The starting design was an antibody Fv directed at an HTH LysR-type domain-containing protein from bacteria.

Target sequence: MLDFRMETFLTVCNDMNFTHAAEHLNLTQPAVSQHIKHLEKTYGTELFIRDKKKLRLTPAGEILRSALETMRNDENTLKNECRRV

Starting design: VH: DVQLQESGPSLVKPSQTLSLTCSVTGDSISSDRWSWIRKFPGNRLEYMGYVGVSGIRYYNPSLKSRISITRDTSKNQYYLDLNSVTTEDTATYYCANSSFDYWGQGTLVTVSA VL: DIVLTQSPATLSVTPGNSVSLSCRASQSVGTYLHWYQQKSHESPRLLIKYASHSESGIPSRFRGRGRGTRFRLSINSVETEDFGMYFCQQTYYLPYTFGGGTKLEIK

The two are predicted to dock like this:
Amino acid sequence: MLDFRMETFLTVCNDMNFTHAAEHLNLTQPAVSQHIKHLEKTYGTELFIRDKKKLRLTPAGEILRSALETMRNDENTLKNECRRV
Amino acid sequence: DVQLQESGPSLVKPSQTLSLTCSVTGDSISSDRWSWIRKFPGNRLEYMGYVGVSGIRYYNPSLKSRISITRDTSKNQYYLDLNSVTTEDTATYYCANSSFDYWGQGTLVTVSA
Amino acid sequence: DIVLTQSPATLSVTPGNSVSLSCRASQSVGTYLHWYQQKSHESPRLLIKYASHSESGIPSRFRGRGRGTRFRLSINSVETEDFGMYFCQQTYYLPYTFGGGTKLEIK
């Protein structure tokens, strides 16, 4: 259901590390960065910032993370409801 | 390094509100998600919910009408309130950061008449 | 909710031998499956995240693998410090859920 760039975003959110996300997704770190930059352009704002050398979500980043998690849960609920019939 | 420490009463009577505090050092609570988890007798773990960046909250639906997770960024603390407790809420309560690599020591709360 | 079923419930082993712990999810969680160790009177300790990625400072004898619904934690040459409870956790669907645990004890 989710765009592959949104899956990249959620993967980065899990431990706040682009390199680890790249390894997990079998992508290069530059590809992960490009996926995130694409999303930032789409939403017109930064989704991550560096704070004391630590990667963190911006408020917009957290809004997106929460919305995507909800969408993933809703897709699962839909799949389960379809299987009941 | 981030450190978390739970505090609050160890004994709560049925029907009362269980209220706990998590004190965080080594990081600002305004820039991450902060979770509550509990472990029941018999080693069952339950994820309770979080308070996140910009105050966004998530509560486990099993607890939604009873649970509140709040924060005070000036004290660098976040809180659990669990209403209308029963003996089934007896558990060790943990606070943890978003990646679950830092946990508090845990605090046992017993609900007993 | 995603149910995580851990087996066996208890695993008795002589130090120096190797063991494998199982975690099965009721539906696919991709690789969003994590392993914790918890000793008596301690907090959970994250060992492995994303099925196979060791946390910093975790001994190499701990190795995770799996994807989808079936996951395993291997402990090669178990040491006396390894005895305790092991939990799997999924973080793909909210609420996050934990397995019921495997107790690793001395034989």

All structures and binding outcomes described here were computed, not measured. Numbering is sequential along each chain rather than following an antibody scheme. Binder residues are marked HC (heavy chain) or LC (light chain), and unmarked residues belong to the target.

The Fv sat across several helices and a neighbouring strand. In CDR-H1, HC D27 formed salt bridges with K54 and R56 on the strand, while HC R33 paired with E62 and E69. CDR-H2 rested against P59, E62 and I63. The light chain covered T11, N14, D15 and H24, and its third loop ran along E69, R72, N73 and N76.

## Variant 1: HC 31

The first change was S to Y at HC position 31, where the serine had hydrogen-bonded to R56 and packed against it. This was a predicted gain for binding, and the variant became the best design so far. The tyrosine kept the packing without the hydrogen bond, and LC Y93 picked up a hydrogen bond to N76. An aromatic ring may offer the long arginine side chain a broader surface to lie against.

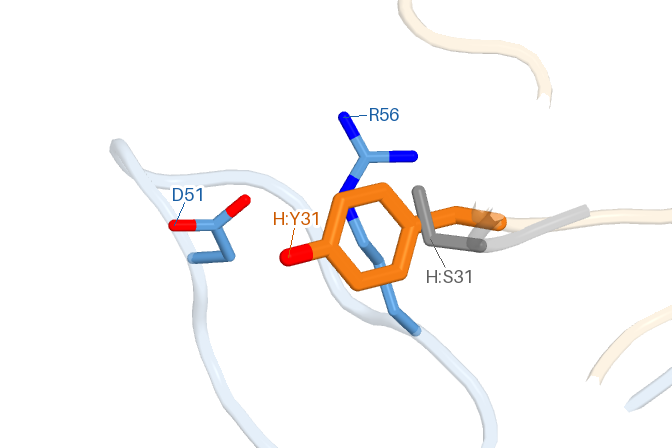
S to Y at HC position 31 near target D51 and R56, with the old side chain gray, the new one orange and target residues blue. The close-ups each come from a single predicted structure, whose polar contacts are dashed; only those that persist from model to model count as bonds in the text.

## Variant 2: HC 33, 54, 56 and LC 27

This variant combined R to E at HC position 33, S to L at HC 54, I to T at HC 56 and Q to M at LC 27. HC R33 had bridged E62 and E69, HC S54 had grazed P59, HC I56 had packed on E62 and I63, and LC Q27 had hydrogen-bonded to N76.

Against the best design so far, the set sharply lowered predicted affinity and was dropped. The variant could not be placed on the target with confidence. Putting a negative charge between two glutamates was a plausible cause, though any of the four changes could have contributed.

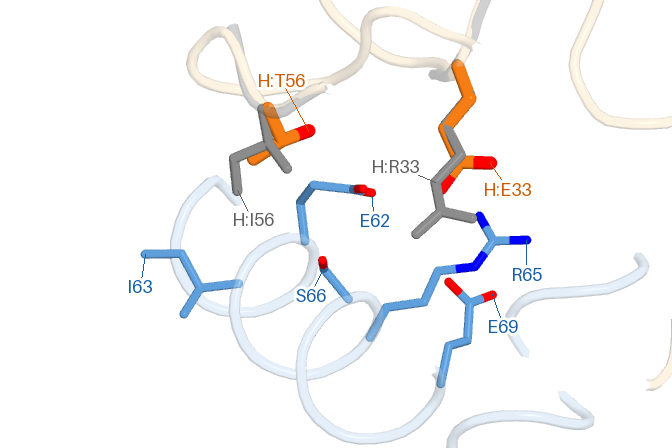
R to E at HC 33 and I to T at HC 56, laid onto the earlier design's pose beside target E62, I63, R65, S66 and E69.

## Variant 3: HC 27, 31 and LC 93, 94

The changes were D to N at HC position 27, Y to F at HC 31, Y to I at LC 93 and L to Y at LC 94. HC D27 had paired with K54 and R56, and HC Y31 had packed on R56. LC Y93 had lain along R72, N73 and N76, and LC L94 had touched E69 and N73.

Carrying these, the binder was predicted to bind worse than the best design so far, and none was kept. Most packing survived, but HC N27 made only a hydrogen bond to K54, LC I93 lacked the tyrosine's bond to N76, and HC I56 left I63. The lost salt bridges may have mattered, although their effect was not isolated.

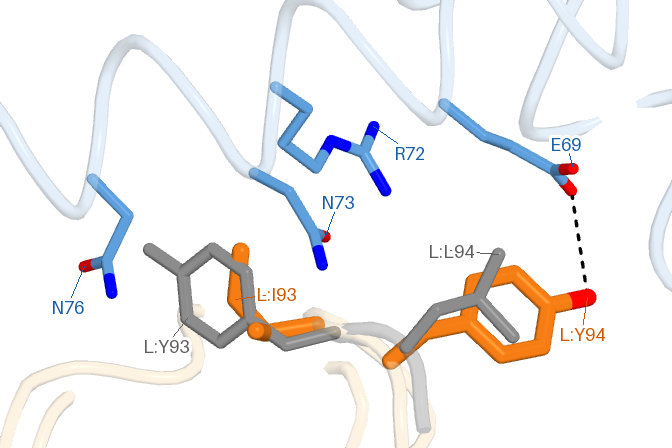
Y to I at LC 93 and L to Y at LC 94, with target E69, R72, N73 and N76.

## Variant 4: HC 56

Next came I to V at HC position 56, which had packed on E62 and I63. The change was binding-neutral in the prediction, so the isoleucine stayed. The shorter valine reached only E62, suggesting that the contact with I63 added little.

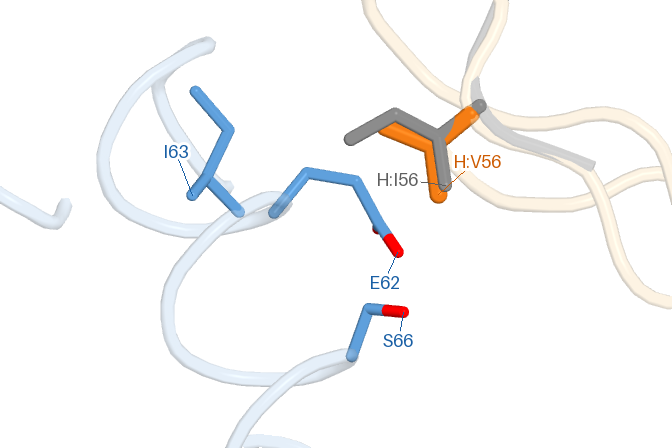
I to V at HC 56, with target E62, I63 and S66.

## Variant 5: HC 54

This variant had S to A at HC position 54, where the serine had only brushed P59. The change raised predicted affinity over the best design so far and was carried forward. The alanine packed against P59. A methyl group probably suited the nonpolar proline ring better than a hydroxyl, which costs energy to strip of water.

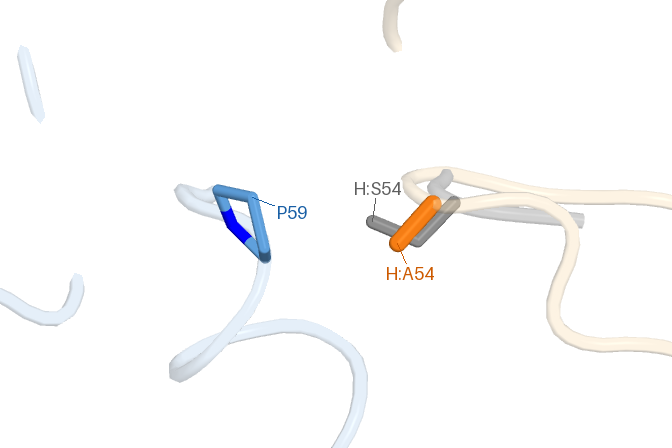
S to A at HC 54, with target P59.

## Variant 6: HC 27 and LC 50, 92, 93

Here D to P at HC position 27 accompanied Y to F at LC 50, Y to W at LC 92 and Y to H at LC 93. The aspartate had bridged K54 and R56, while the three tyrosines had touched N14, R72 and the R72–N73–N76 patch, respectively.

The resulting binder was predicted to bind far worse than the best design so far and was set aside. LC F50 added packing on H24 and LC W92 on E7, but LC H93 lost N73 and the hydrogen bond to N76. HC P27 made no lasting contact. As in variant 3, removing the aspartate coincided with a decline, though the other changes could have shared the blame.

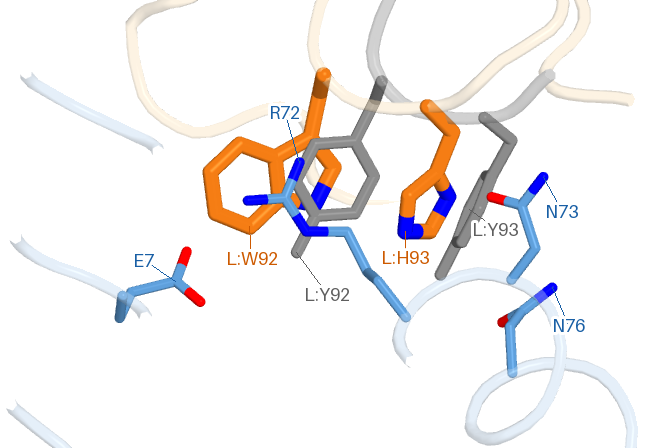
Y to H at LC 93 and Y to W at LC 92, with target E7, R72, N73 and N76.

## Variant 7: HC 33

The single change was R to T at HC position 33. The arginine had formed salt bridges with E62 and E69 and packed on E62 and R65, despite sharing the latter's charge.

This was a large predicted loss for binding, and the arginine was retained. HC T33 hydrogen-bonded to E62 and R65, HC Y50 to E69 and LC Y96 to R65, while LC Y32 lost hold of N14. These neutral hydrogen bonds apparently could not replace a positive charge spanning both glutamates.

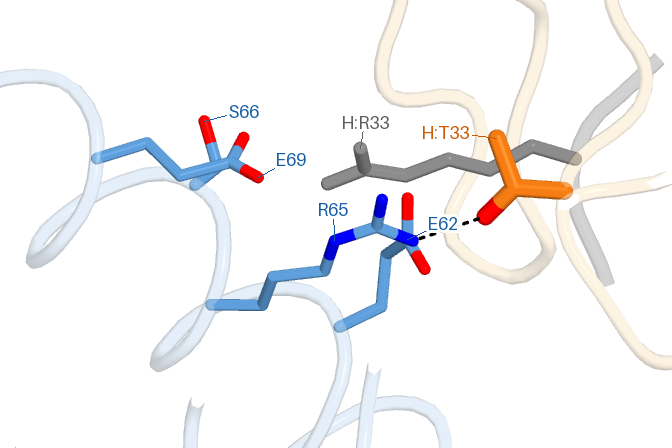
R to T at HC 33, with target E62, R65, S66 and E69.

## Variant 8: LC 49

This variant made the change K to M at LC position 49, a framework residue that had formed a salt bridge with D15. Relative to the best design so far, it lowered predicted affinity and was not kept. The methionine scarcely reached D15, although LC T31 gained packing on H24. Methionine is roughly as long as lysine but uncharged, so the lost charge pair was the likely cause.

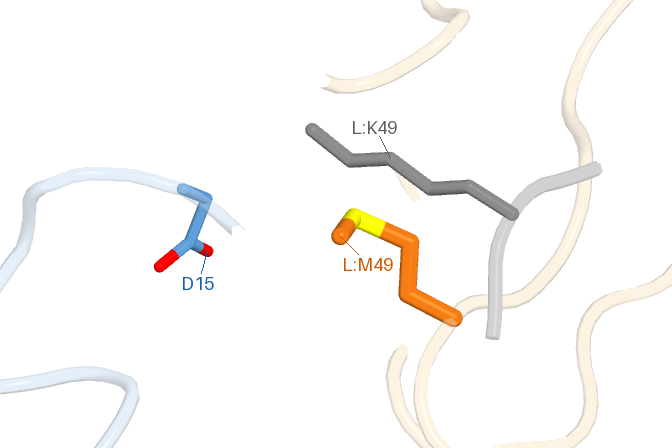
K to M at LC 49, with target D15.

## Variant 9: HC 31, 53, 56 and LC 32

The changes were Y to S at HC position 31, V to L at HC 53, I to V at HC 56 and Y to W at LC 32. The old heavy-chain residues had packed on R56, on P59 and E62, and on E62 and I63, respectively. LC Y32 had packed on and hydrogen-bonded to N14.

With all four, the binder was predicted to bind much like the best design so far, which stayed in place. HC S31 restored the hydrogen bond to R56, HC L53 lost P59, and LC W32 spread over L10, T11, N14 and R72. Since tyrosine at HC 31 had helped earlier, gains elsewhere may have offset its removal.

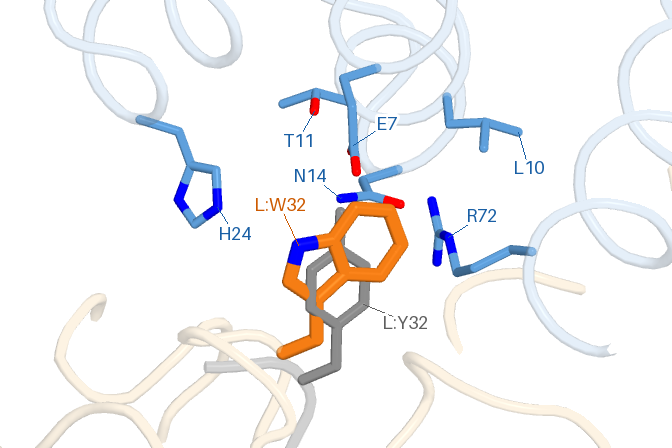
Y to W at LC 32, with target E7, L10, T11, N14, H24 and R72.

## Variant 10: HC 33

The change was R to L at HC position 33, replacing the side chain that had paired with E62 and E69 and lain against R65. It was a large predicted loss for binding and was discarded. The leucine packed only on R65, and new hydrogen bonds from HC Y50 to E69 and from the HC V53 backbone to E62 did not compensate. With polar and hydrophobic substitutes both faring badly, the site appeared to need the arginine's charge and reach.

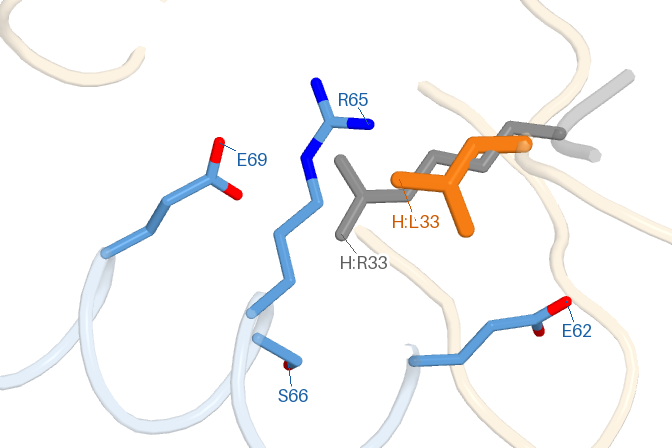
R to L at HC 33, with target E62, R65, S66 and E69.

## Variant 11: HC 53, 98 and LC 30, 32

This variant combined V to I at HC position 53, S to N at HC 98, G to S at LC 30 and Y to W at LC 32. HC V53 had packed on P59 and E62, and LC Y32 had engaged N14. The other two had made no consistent contact.

Together they raised predicted affinity over the best design so far, and all four were carried forward. HC I53 extended its packing to T58, and HC N98 hydrogen-bonded to R65 and the C13 backbone. LC W32 covered L10, T11 and N14, while LC S30 grazed E7. Elsewhere, HC Y31 engaged D51 and the HC G26 backbone bonded to K54. The broader interface probably helped, but no one change could be credited.

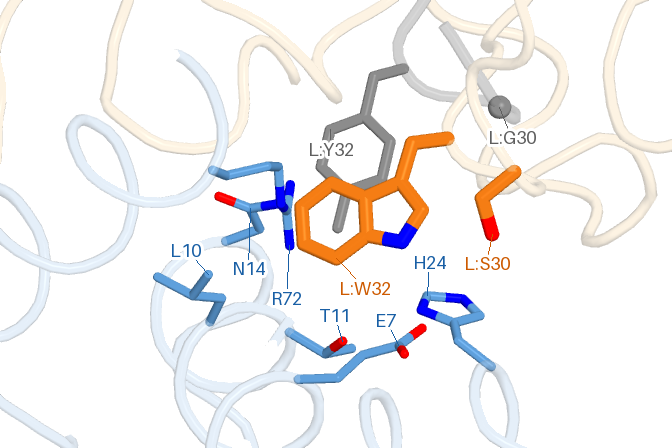
Y to W at LC 32 and G to S at LC 30, with target E7, L10, T11, N14, H24 and R72.

## Variant 12: LC 93

The change was Y to F at LC position 93, whose tyrosine had packed on R72, N73 and N76 and hydrogen-bonded to N76. The binder was predicted to bind like the best design so far, and the tyrosine stayed. Phenylalanine preserved the packing without the hydrogen bond, so the hydroxyl seemed dispensable.

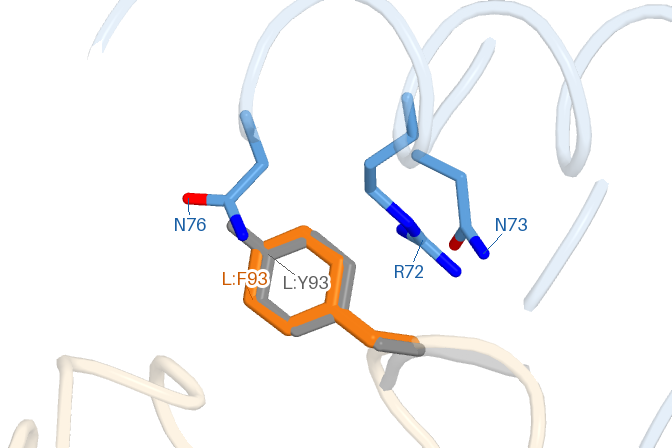
Y to F at LC 93, with target R72, N73 and N76.

## Variant 13: LC 50

Here the change was Y to I at LC position 50. The tyrosine had packed on T11 and H24 and hydrogen-bonded to N14. The swap was computed to be binding-neutral and was not adopted. Isoleucine touched only H24, and heavy-chain contacts with N14, K54 and T58 also lapsed. The contacts did not explain why this cost so little.

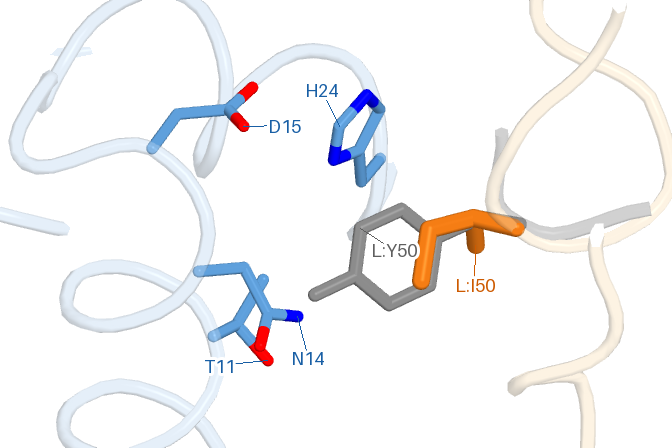
Y to I at LC 50, with target T11, N14, D15 and H24.

## Variant 14: LC 32

This variant had W to S at LC position 32, where the tryptophan had covered L10, T11 and N14. Predicted affinity stayed about level with the best design so far, which kept its tryptophan. The serine made no stable contact, and HC I53 lost T58. The large ring evidently contributed little, suggesting that the gain in variant 11 came mainly from its other changes.

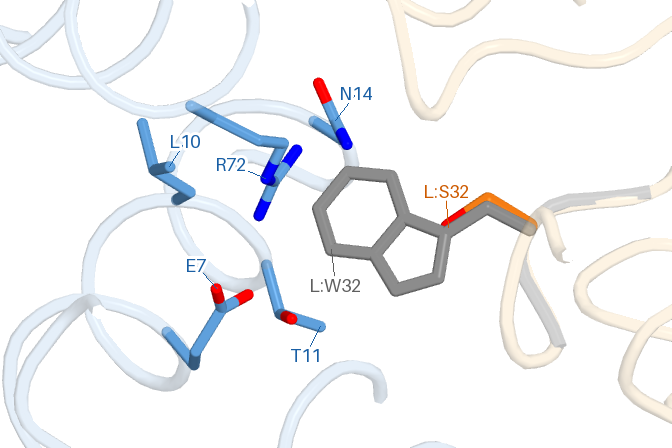
W to S at LC 32, with target E7, L10, T11, N14 and R72.

## Variant 15: LC 50

The change was Y to R at LC position 50, replacing the ring that had contacted T11, N14 and H24. Carrying it, the binder was expected to bind about as well as the best design so far, and it was not taken forward. The arginine hydrogen-bonded to T11 and packed on H24. Aromatic, aliphatic and charged side chains all reached H24, which may explain this position's tolerance.

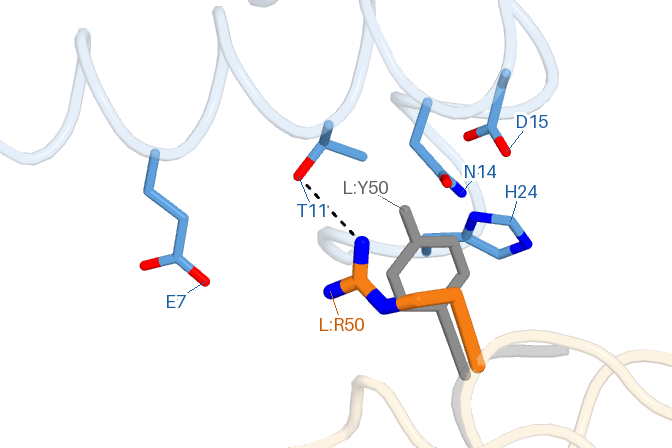
Y to R at LC 50, with target E7, T11, N14, D15 and H24.

## Variant 16: HC 32

Next was D to K at HC position 32, whose aspartate had formed a salt bridge with R56. This was a predicted loss for binding, and the aspartate remained. The lysine found no steady partner. HC Y31 traded its hydrogen bond to D51 for one to R56, HC D27 lost R56, and HC G26 lost K54. Reversing the charge beside a basic strand probably unsettled the loop's hold on it.

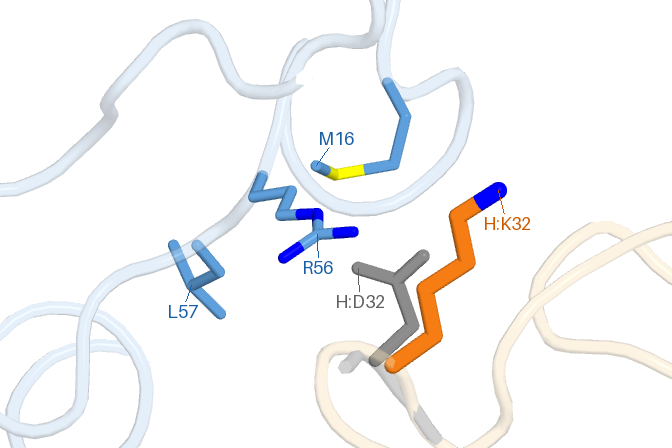
D to K at HC 32, with target M16, R56 and L57.

## Variant 17: HC 31 and LC 50, 93, 94

The changes were Y to R at HC position 31, Y to R at LC 50, Y to Q at LC 93 and L to M at LC 94. HC Y31 had contacted D51 and R56, and LC Y50 had touched T11, N14 and H24. LC Y93 had packed on R72, N73 and N76, and LC L94 on E69.

The set lowered predicted affinity far below that of the best design so far and was dropped. HC R31 formed a salt bridge with D51, but HC D32 lost its bridge to R56. LC Q93 no longer packed on R72 or N76, and LC M94 left E69. Since LC R50 alone had been neutral, the likelier causes were the positive charge beside R56 and the thinner CDR-L3 packing.

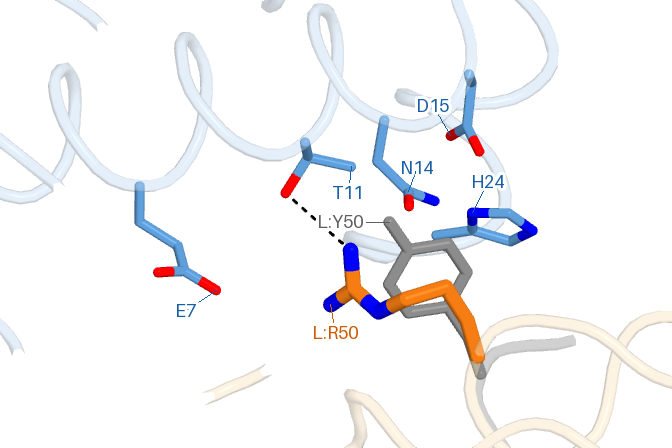
Y to R at LC 50, with target E7, T11, N14, D15 and H24.

## The final design

The best design overall was variant 11, which also carried the changes from variants 1 and 5. It differed from the start by HC Y31, I53, A54 and N98 and by LC S30 and W32. It was predicted to bind far better than the starting design, with a confidently modelled interface.

Final design: VH: DVQLQESGPSLVKPSQTLSLTCSVTGDSISYDRWSWIRKFPGNRLEYMGYVGIAGIRYYNPSLKSRISITRDTSKNQYYLDLNSVTTEDTATYYCANNSFDYWGQGTLVTVSA VL: DIVLTQSPATLSVTPGNSVSLSCRASQSVSTWLHWYQQKSHESPRLLIKYASHSESGIPSRFRGRGRGTRFRLSINSVETEDFGMYFCQQTYYLPYTFGGGTKLEIK

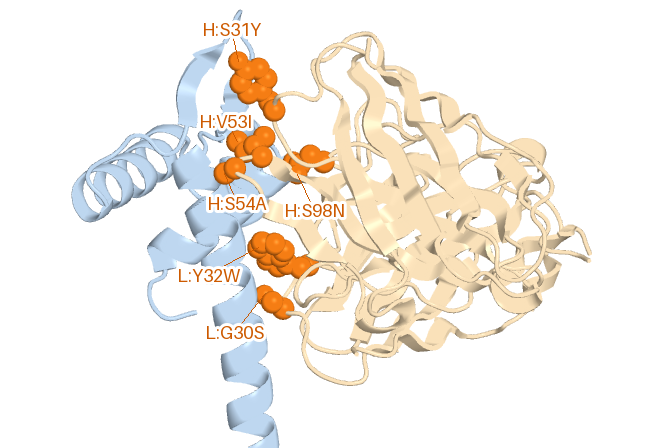
The whole final complex, with the target pale blue, the binder pale orange and side chains that differ from the start as orange spheres.

## What the predictions favored

Above all, the predictions favored matched charges. The clearest need was arginine at HC 33, spanning E62 and E69. Lysine at LC 49 suited D15, and aspartate at HC 32 suited R56. Aspartate at HC 27, facing K54 and R56, also looked worth keeping, though it was only ever changed alongside other residues.

Around those anchors, they favored tyrosine at HC 31 against R56 and a small nonpolar alanine at HC 54 against P59. Isoleucine at HC 53 and asparagine at HC 98 belonged to an improved combination but were not tested separately. At LC 93, either tyrosine or phenylalanine served along R72, N73 and N76. LC 32, LC 50 and HC 56 tolerated the single changes tried, even when contacts were lost.

The moves to avoid were neutralizing or reversing the paired charges and bringing positive charge into CDR-H1 beside R56. Extra hydrogen bonds or packing elsewhere did not make up for those losses in predicted affinity.